The target is a PadR family transcriptional regulator from Sporichthya, possibly a single domain of it.

Target sequence: MGHAVRMELQVHARVVLGVLCVEGPAHGFALARKLSPEAELGRAWSVSRPQVYRAIEQLAEAGFARAGEVESGSRGPGRTPFQITAAGTRTAREWFDQPVDHLRDARSELLIKLMLRDRMGLPRSPFIDQQYQVFVDLTDALVKRSDADPADLVAMWRAEMARGVLAAIGRLRSG

Starting minibinder sequence: MDIFDILSPEQGFYFVVDLAEPELAAEFKKEYKAMKAAGASDAELKALFRKYRDAADKEYDEKNGNNQ

Predicted starting complex, target first:
Amino acid sequence: MGHAVRMELQVHARVVLGVLCVEGPAHGFALARKLSPEAELGRAWSVSRPQVYRAIEQLAEAGFARAGEVESGSRGPGRTPFQITAAGTRTAREWFDQPVDHLRDARSELLIKLMLRDRMGLPRSPFIDQQYQVFVDLTDALVKRSDADPADLVAMWRAEMARGVLAAIGRLRSG
Amino acid sequence: MDIFDILSPEQGFYFVVDLAEPELAAEFKKEYKAMKAAGASDAELKALFRKYRDAADKEYDEKNGNNQ
């Protein structure tokens, strides 16, 4: 199957897919709790309950997740669990290995991806080295823009933010 | 095709209950029970599920806004 034909999942759907891959079957309420501000993953990037349900819809419509039998009796009212499909697992594995392309996603999608990769026991390299190189290239471009126009506050701000992200990733490569 | 075309009526019911805040979920359950008692078709139940899914999304947007 050619990846160029398939529509790209929205970011919240990619994150929920990754959680299903690592954590196993869950109903939407459990997924929303895992991604709430109080939870470990949600501390990195919280995803609202409606966005989690929209993500589940996207995944199910794409064939990456399927509904299981309604669960009842053990912890309250019945709930519809969702589990990853074989196609979903392949897509999640591709997502785990794909560098984030934009600096704005470093403290959200990338951080959660790194946390989920660790939970799966995936080695940091070569992924972290590829991610580092992408951000080196972006940082160099931002620094060049800032140097070319010292009055451009936006360029300077973005260059300094990029340096910080790059330093954090560098620590993961050397550790 | 949306998720309610994929889910069984029972699965769809619980999907909406989980999504909606308690007050809206209570309204949904009441209407669902009435429709089931009246012999509603799967298509009619799916329409109800979409109605309350949309209402839940609207309620959330109004309480939390859309700005970043």

All structures and binding effects here are computed, and none has been tested by experiment.

## Trial 1

Problem: The starting design is the first reference, meaning the best design so far. What does the swap L19S, in the binder's first helix, do?

Solution: Predicted affinity decreases, and the reference stays. Leu19 rests against the target's Pro50 and Tyr53, whereas the serine variant has no reliable modeled placement. Serine is probably too small and polar to cover those rings.

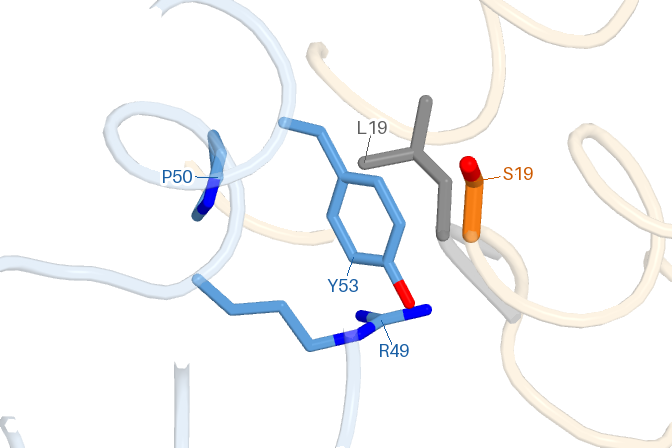
L19S near target Arg49, Pro50 and Tyr53, with the old side chain gray, the new one orange and target residues blue. Each close-up shows one of several predicted models, with close polar atoms joined by dashes; the description keeps to bonds found in a majority of the models.

## Trial 2

Problem: How does F15W, in the first helix, affect binding?

Solution: The variant is predicted to bind more tightly and becomes the reference. Phe15 lies against the target's Tyr53, Glu57 and Phe82. Tryptophan keeps these neighbors, reaches target Ile56 and hydrogen-bonds to Glu57. Its larger ring system seems to fill the site better while supplying an NH donor that phenylalanine lacks.

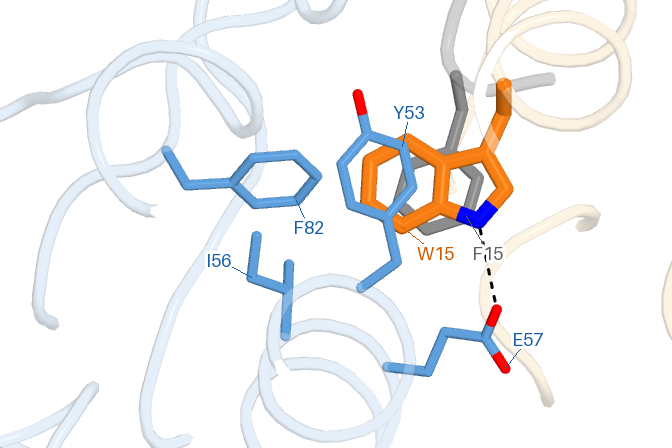
F15W with target Tyr53, Ile56, Glu57 and Phe82.

## Trial 3

Problem: What follows from Y14Q, also in the first helix?

Solution: Predicted binding is greatly improved, and the swap is carried forward. In the reference containing Trp15, Tyr14 has no consistent partner on the target. Gln14 settles against target Pro77, and the binder's Asp18 gains contact with target Phe29 and Arg79. A slimmer, flexible side chain may let this stretch of helix sit closer to the target's loop.

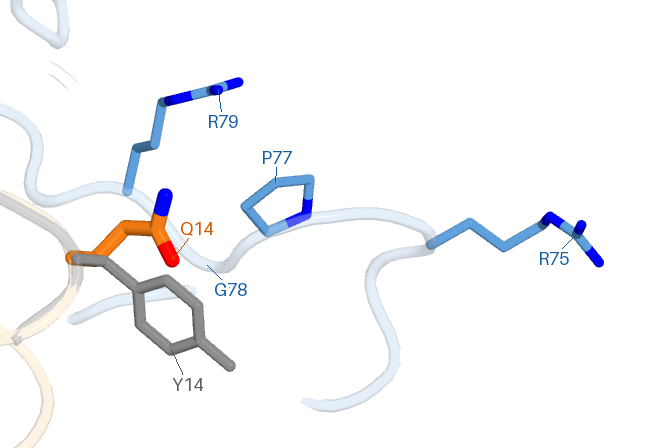
Y14Q beside target Arg75, Pro77, Gly78 and Arg79.

## Trial 4

Problem: How does the design fare with Q11K in the first helix?

Solution: It is much less likely to bind, by the model, so Gln11 stays. Glutamine hydrogen-bonds to the target's Gly68 backbone and to Thr80, while lysine only leans on target Val70. Binder Ile6 also loses target Ala60, and binder Asp18 loses target Phe29. An amide can both donate and accept hydrogen bonds, which lysine's charged tip probably cannot replace here.

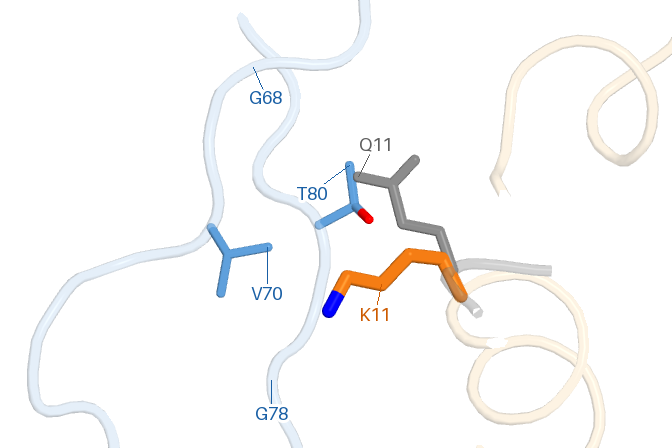
Q11K among target Gly68, Val70, Gly78 and Thr80.

## Trial 5

Problem: What is the effect of R53Y, in the binder's third helix?

Solution: Predicted affinity decreases sharply, leaving the reference as it is. The binder's Arg53 lies along target Glu57 and forms a salt bridge with it. With tyrosine, the model finds no convincing binding arrangement. The lost charge pair may contribute, but so may the difficulty of fitting a rigid ring where a flexible chain was.

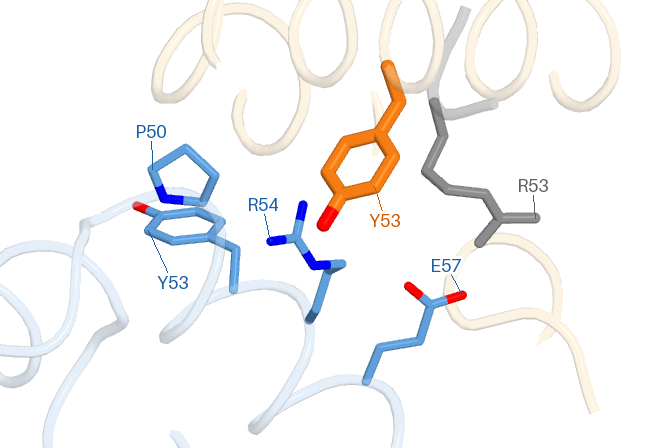
R53Y with target Pro50, Tyr53, Arg54 and Glu57.

## Trial 6

Problem: What happens with I3K, in the binder's N-terminal loop?

Solution: The variant is predicted to bind far more weakly and is dropped. Ile3 nestles against the target's Glu57 and Phe82, and the lysine variant cannot be placed with confidence. Although a nearby glutamate might seem to invite a positive charge, the spot apparently needs nonpolar bulk against the phenylalanine ring.

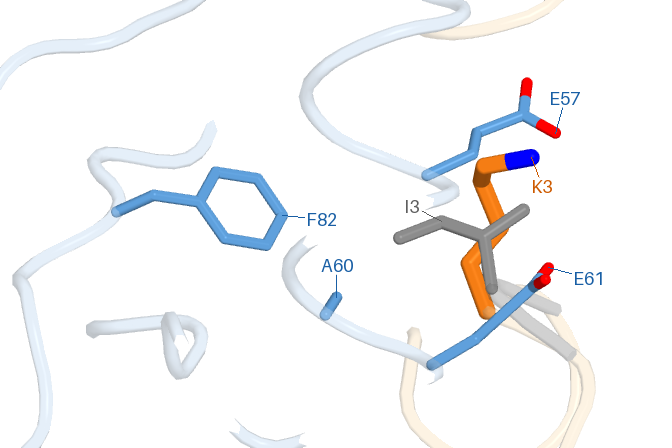
I3K, laid onto the reference's pose, near target Glu57, Ala60, Glu61 and Phe82.

## Trial 7

Problem: How does Q11H, in the first helix, compare with the reference?

Solution: Predicted binding is reduced, so glutamine is retained. Histidine preserves the hydrogen bond to target Thr80, adds one to the Gly78 backbone and touches Val70, Gly78 and Arg79. Binder Gln14 also reaches that arginine. However, the bond to the target's Gly68 backbone disappears, as does binder Ile6's contact with target Ala60. Lysine shares both losses, suggesting that they matter, and histidine's remaining hydrogen bonds may explain its smaller penalty.

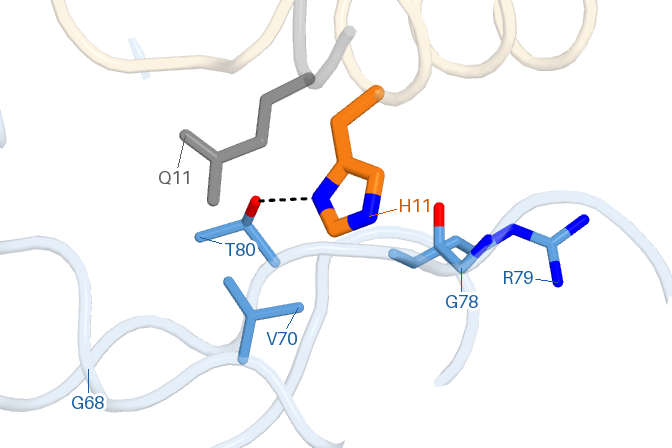
Q11H with target Gly68, Val70, Gly78, Arg79 and Thr80.

## Trial 8

Problem: What does L7Y, in the N-terminal loop, do to binding?

Solution: By the model, the design becomes much less likely to bind, and Leu7 stays. Leucine sits against target Thr80, the same residue that binder Gln11 engages. The tyrosine variant yields no dependable pose, so the cause is uncertain, but a longer, rigid side chain could crowd this corner.

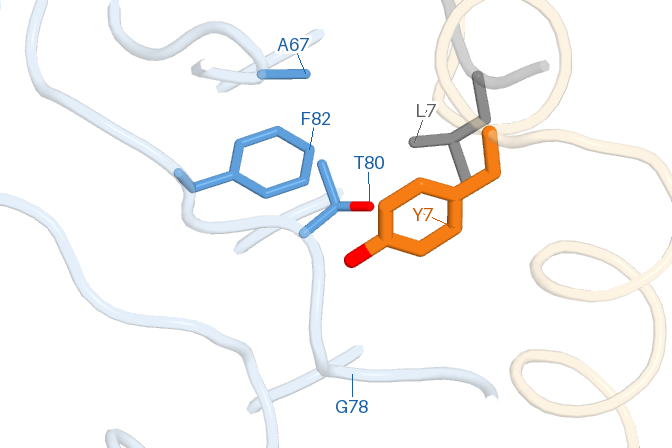
L7Y near target Ala67, Gly78, Thr80 and Phe82.

## Trial 9

Problem: How does I6R, in the same loop, fare?

Solution: Predicted affinity decreases, and the swap is discarded. Ile6 touches target Ala60. Arginine keeps that contact and adds a hydrogen bond to the alanine's backbone, so the contacts alone do not explain the decline. One possibility is that immobilizing a long, charged side chain costs more than the new bond returns.

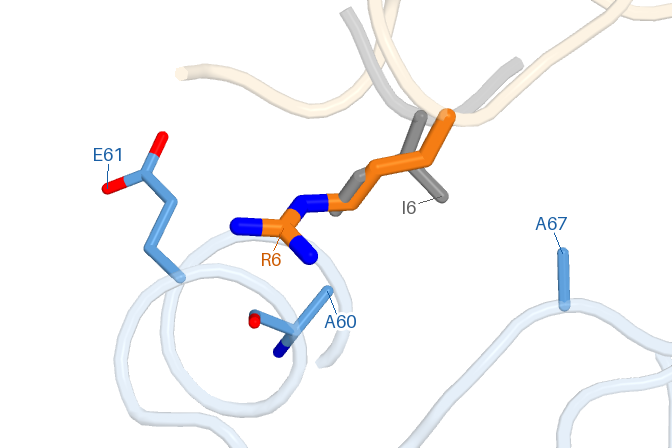
I6R beside target Ala60, Glu61 and Ala67.

## Trial 10

Problem: What results from D18Y in the first helix?

Solution: Predicted binding is strongly reduced, so Asp18 remains. Aspartate forms a salt bridge with target Arg79, hydrogen-bonds to target Tyr53 and touches Phe29. Tyrosine gives these up, though it still lies against Tyr53, keeps the binder's backbone bond to target Arg49 and gains a bond to the Pro77 backbone. Binder Leu7 also leaves target Thr80. A compact carboxylate seems much better suited to linking the target's arginine and tyrosine.

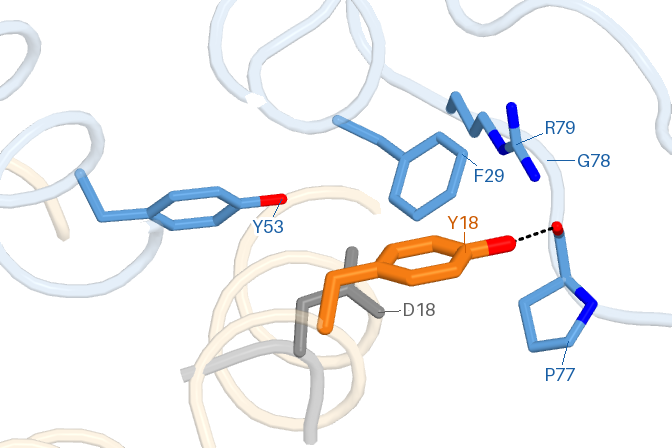
D18Y among target Phe29, Tyr53, Pro77, Gly78 and Arg79.

## Trial 11

Problem: What is the effect of M1H, at the binder's N-terminus?

Solution: Predicted binding is essentially unchanged, and the reference keeps Met1. Either side chain only grazes target Glu61, which probably leaves little to gain or lose. A backbone hydrogen bond appears elsewhere, between binder Asp57 and target Arg54, without evident benefit.

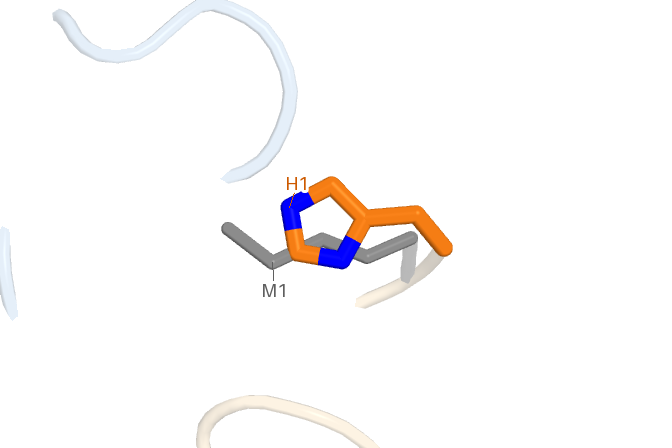
M1H, with no target residue close enough to be drawn.

## Trial 12

Problem: How does the design respond to W15Y in the first helix?

Solution: It is predicted to bind much more weakly, and Trp15 is kept. Tyrosine still touches the target's Tyr53 and Phe82 and bonds to the Tyr53 backbone, but it loses Ile56 and Glu57. Binder Asp18 loses its hydrogen bond to target Tyr53, and binder Asp2 approaches the like-charged target Glu57. A new contact between binder Leu7 and target Phe82 does not compensate. As with phenylalanine, the smaller ring appears to fill the site incompletely.

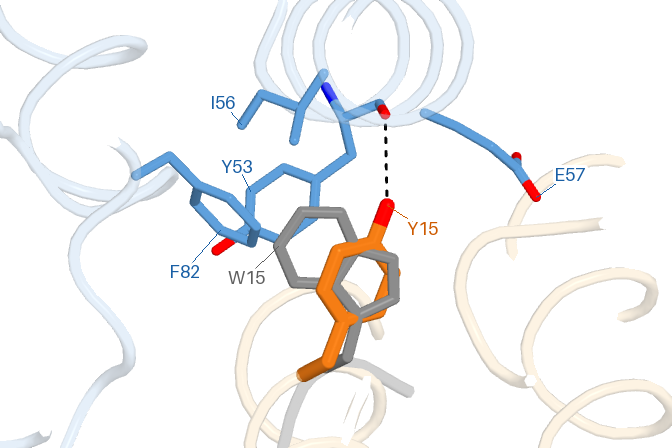
W15Y with target Tyr53, Ile56, Glu57 and Phe82.

## Trial 13

Problem: What does W15M do at the same position?

Solution: Predicted affinity falls steeply, so tryptophan again stays. The methionine variant has no trustworthy modeled pose. Methionine is nonpolar but offers neither a broad flat face for the target's Tyr53, Ile56 and Phe82 nor a donor for Glu57. The variants here suggest that tryptophan's shape and NH group matter beyond simple hydrophobicity.

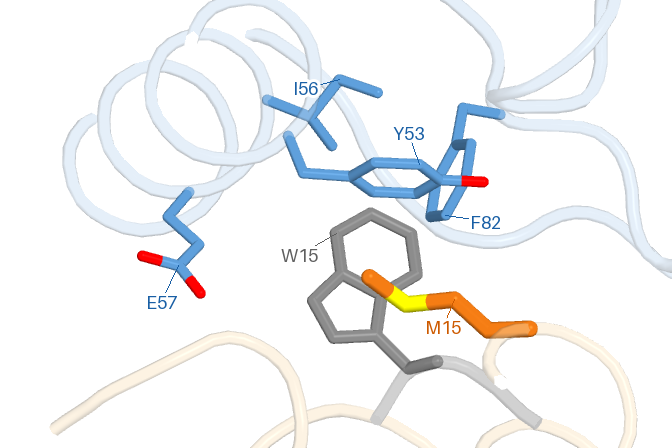
W15M near target Tyr53, Ile56, Glu57 and Phe82.

## Trial 14

Problem: How does I3L, in the N-terminal loop, affect binding?

Solution: The variant is about as likely to bind, by the model, and Ile3 is retained. Leucine covers the same target residues, Glu57 and Phe82. Binder Asp2 moves near the like-charged target Glu61 and binder Leu7 loses target Thr80, with little net effect. Set beside the lysine result, this suggests that nonpolar character matters more than exact branching.

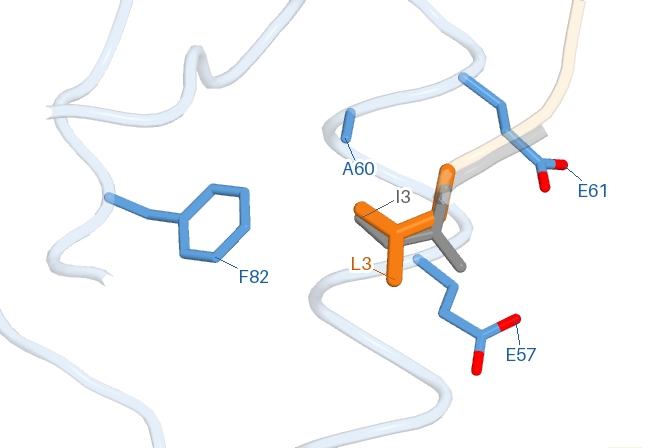
I3L with target Glu57, Ala60, Glu61 and Phe82.

## Trial 15

Problem: What follows from Y60L in the third helix?

Solution: Predicted affinity holds roughly steady, and the reference is unchanged. The binder's Tyr60 hydrogen-bonds to target Ser48 and Gln51 and rests on Pro50 and Gln51. Leucine loses the hydrogen bonds but keeps the packing and reaches target Arg54, while binder Leu19 loses target Pro50. The hydroxyl's bonds seem dispensable, perhaps because water satisfies these groups equally well.

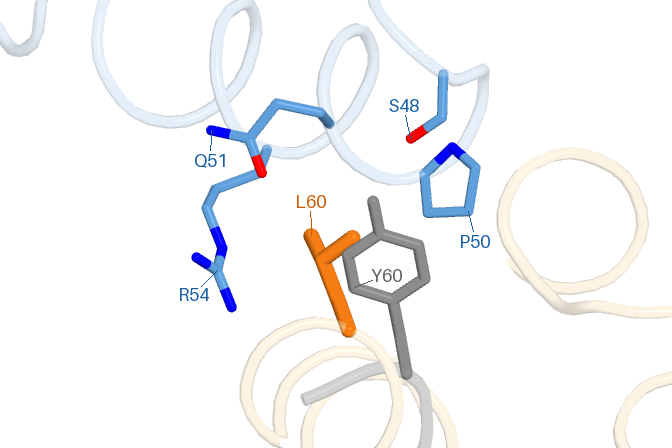
Y60L beside target Ser48, Pro50, Gln51 and Arg54.

## Trial 16

Problem: What happens with D57Y, also in the third helix?

Solution: Predicted affinity increases, and this variant becomes the reference. The binder's Asp57 touches only target Arg54, forming a salt bridge. Tyrosine spreads across the target's Pro50, Arg54 and Glu57 and hydrogen-bonds to both Glu57 and the Arg54 backbone. Broader packing with these new bonds apparently outweighs the lost charge pair.

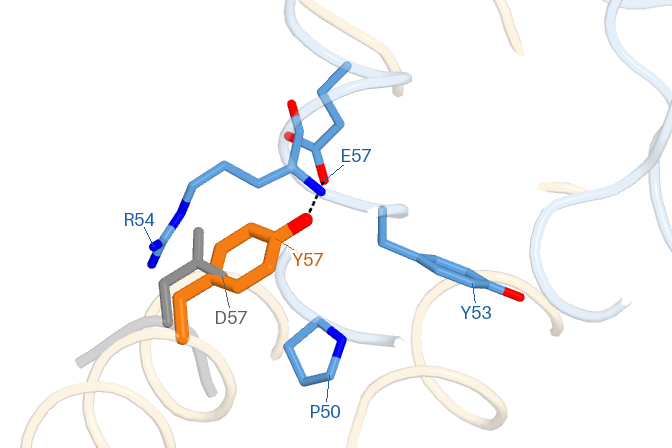
D57Y with target Pro50, Tyr53, Arg54 and Glu57.

## Trial 17

Problem: How does Y60D, in the third helix, compare with the reference?

Solution: Predicted binding is about the same, so Tyr60 stays. Aspartate keeps the hydrogen bond to target Ser48 and the contact with Pro50, but no longer packs against Ser48 or Gln51. Elsewhere, binder Tyr57 gains a backbone bond to target Arg54, and binder Arg53 loses its packing against target Glu57. Since aromatic, aliphatic and acidic residues all serve here, the position looks permissive.

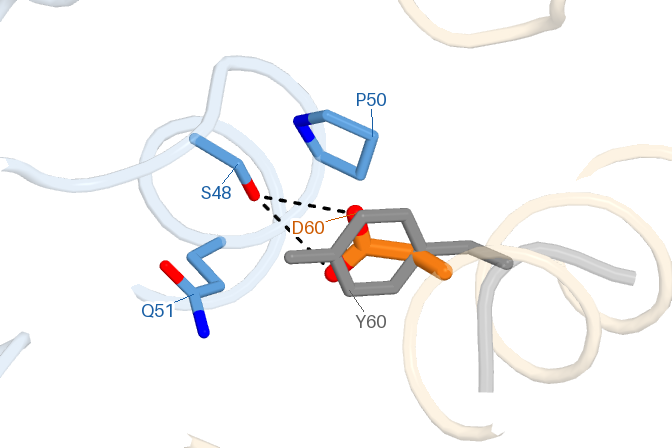
Y60D near target Ser48, Pro50 and Gln51.

## Trial 18

Problem: What is the effect of R53M in the third helix?

Solution: Predicted affinity is little changed, and Arg53 is kept. Methionine gives up the salt bridge to target Glu57 and lies against target Tyr53 instead. The binder's Arg50 now pairs with that glutamate, binder Tyr57 gains target Tyr53, and binder Leu19 gains target Arg49. These adjustments may cover the loss. The earlier penalty for R53Y could therefore reflect shape more than charge, although that trial lacked the binder's Tyr57.

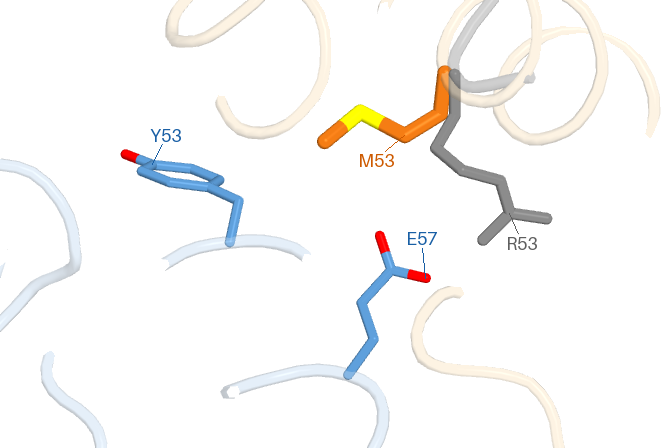
R53M with target Tyr53 and Glu57.

## The resulting design

The best design overall carries F15W, Y14Q and D57Y. It is predicted to bind far more tightly than the starting design, and its interface is modeled with confidence.

Final sequence: MDIFDILSPEQGFQWVVDLAEPELAAEFKKEYKAMKAAGASDAELKALFRKYRDAAYKEYDEKNGNNQ

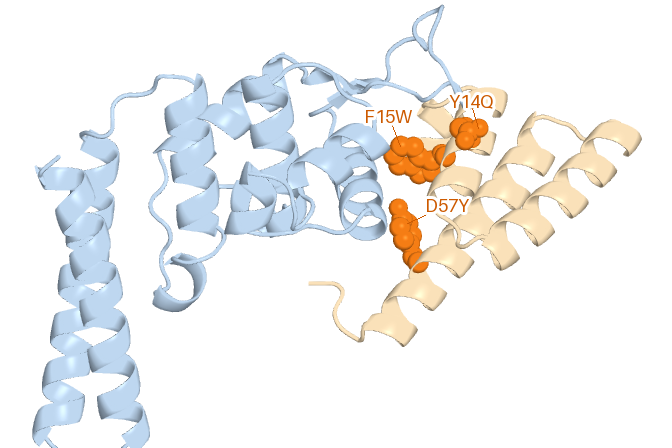
The final complex, with the target pale blue, the binder pale orange and the side chains that differ from the start as orange spheres.

## What the target wants

In the binder's first helix, the predictions favor tryptophan at 15, spanning the target's Tyr53, Ile56 and Phe82 and bonding to Glu57. They also favor Gln11 for the target's Gly68 backbone and Thr80, Gln14 beside target Pro77, Asp18 for target Arg79 and Tyr53, and Leu19 over target Pro50 and Tyr53.

In the N-terminal loop, they favor aliphatic side chains: isoleucine or leucine at 3, isoleucine at 6 and leucine at 7. In the third helix, tyrosine is preferred to aspartate at 57, and a flexible arginine or methionine suits 53. Binder positions 1 and 60 tolerate the swaps tried.

The predictions argue against positive charges at binder positions 3, 6 and 11, histidine at 11, smaller residues at 15, serine at 19, and tyrosine at 7, 14, 18 or 53. An added hydrogen bond does not by itself improve predicted binding, and side chains seem to do best when their size and polarity both match the target's surface.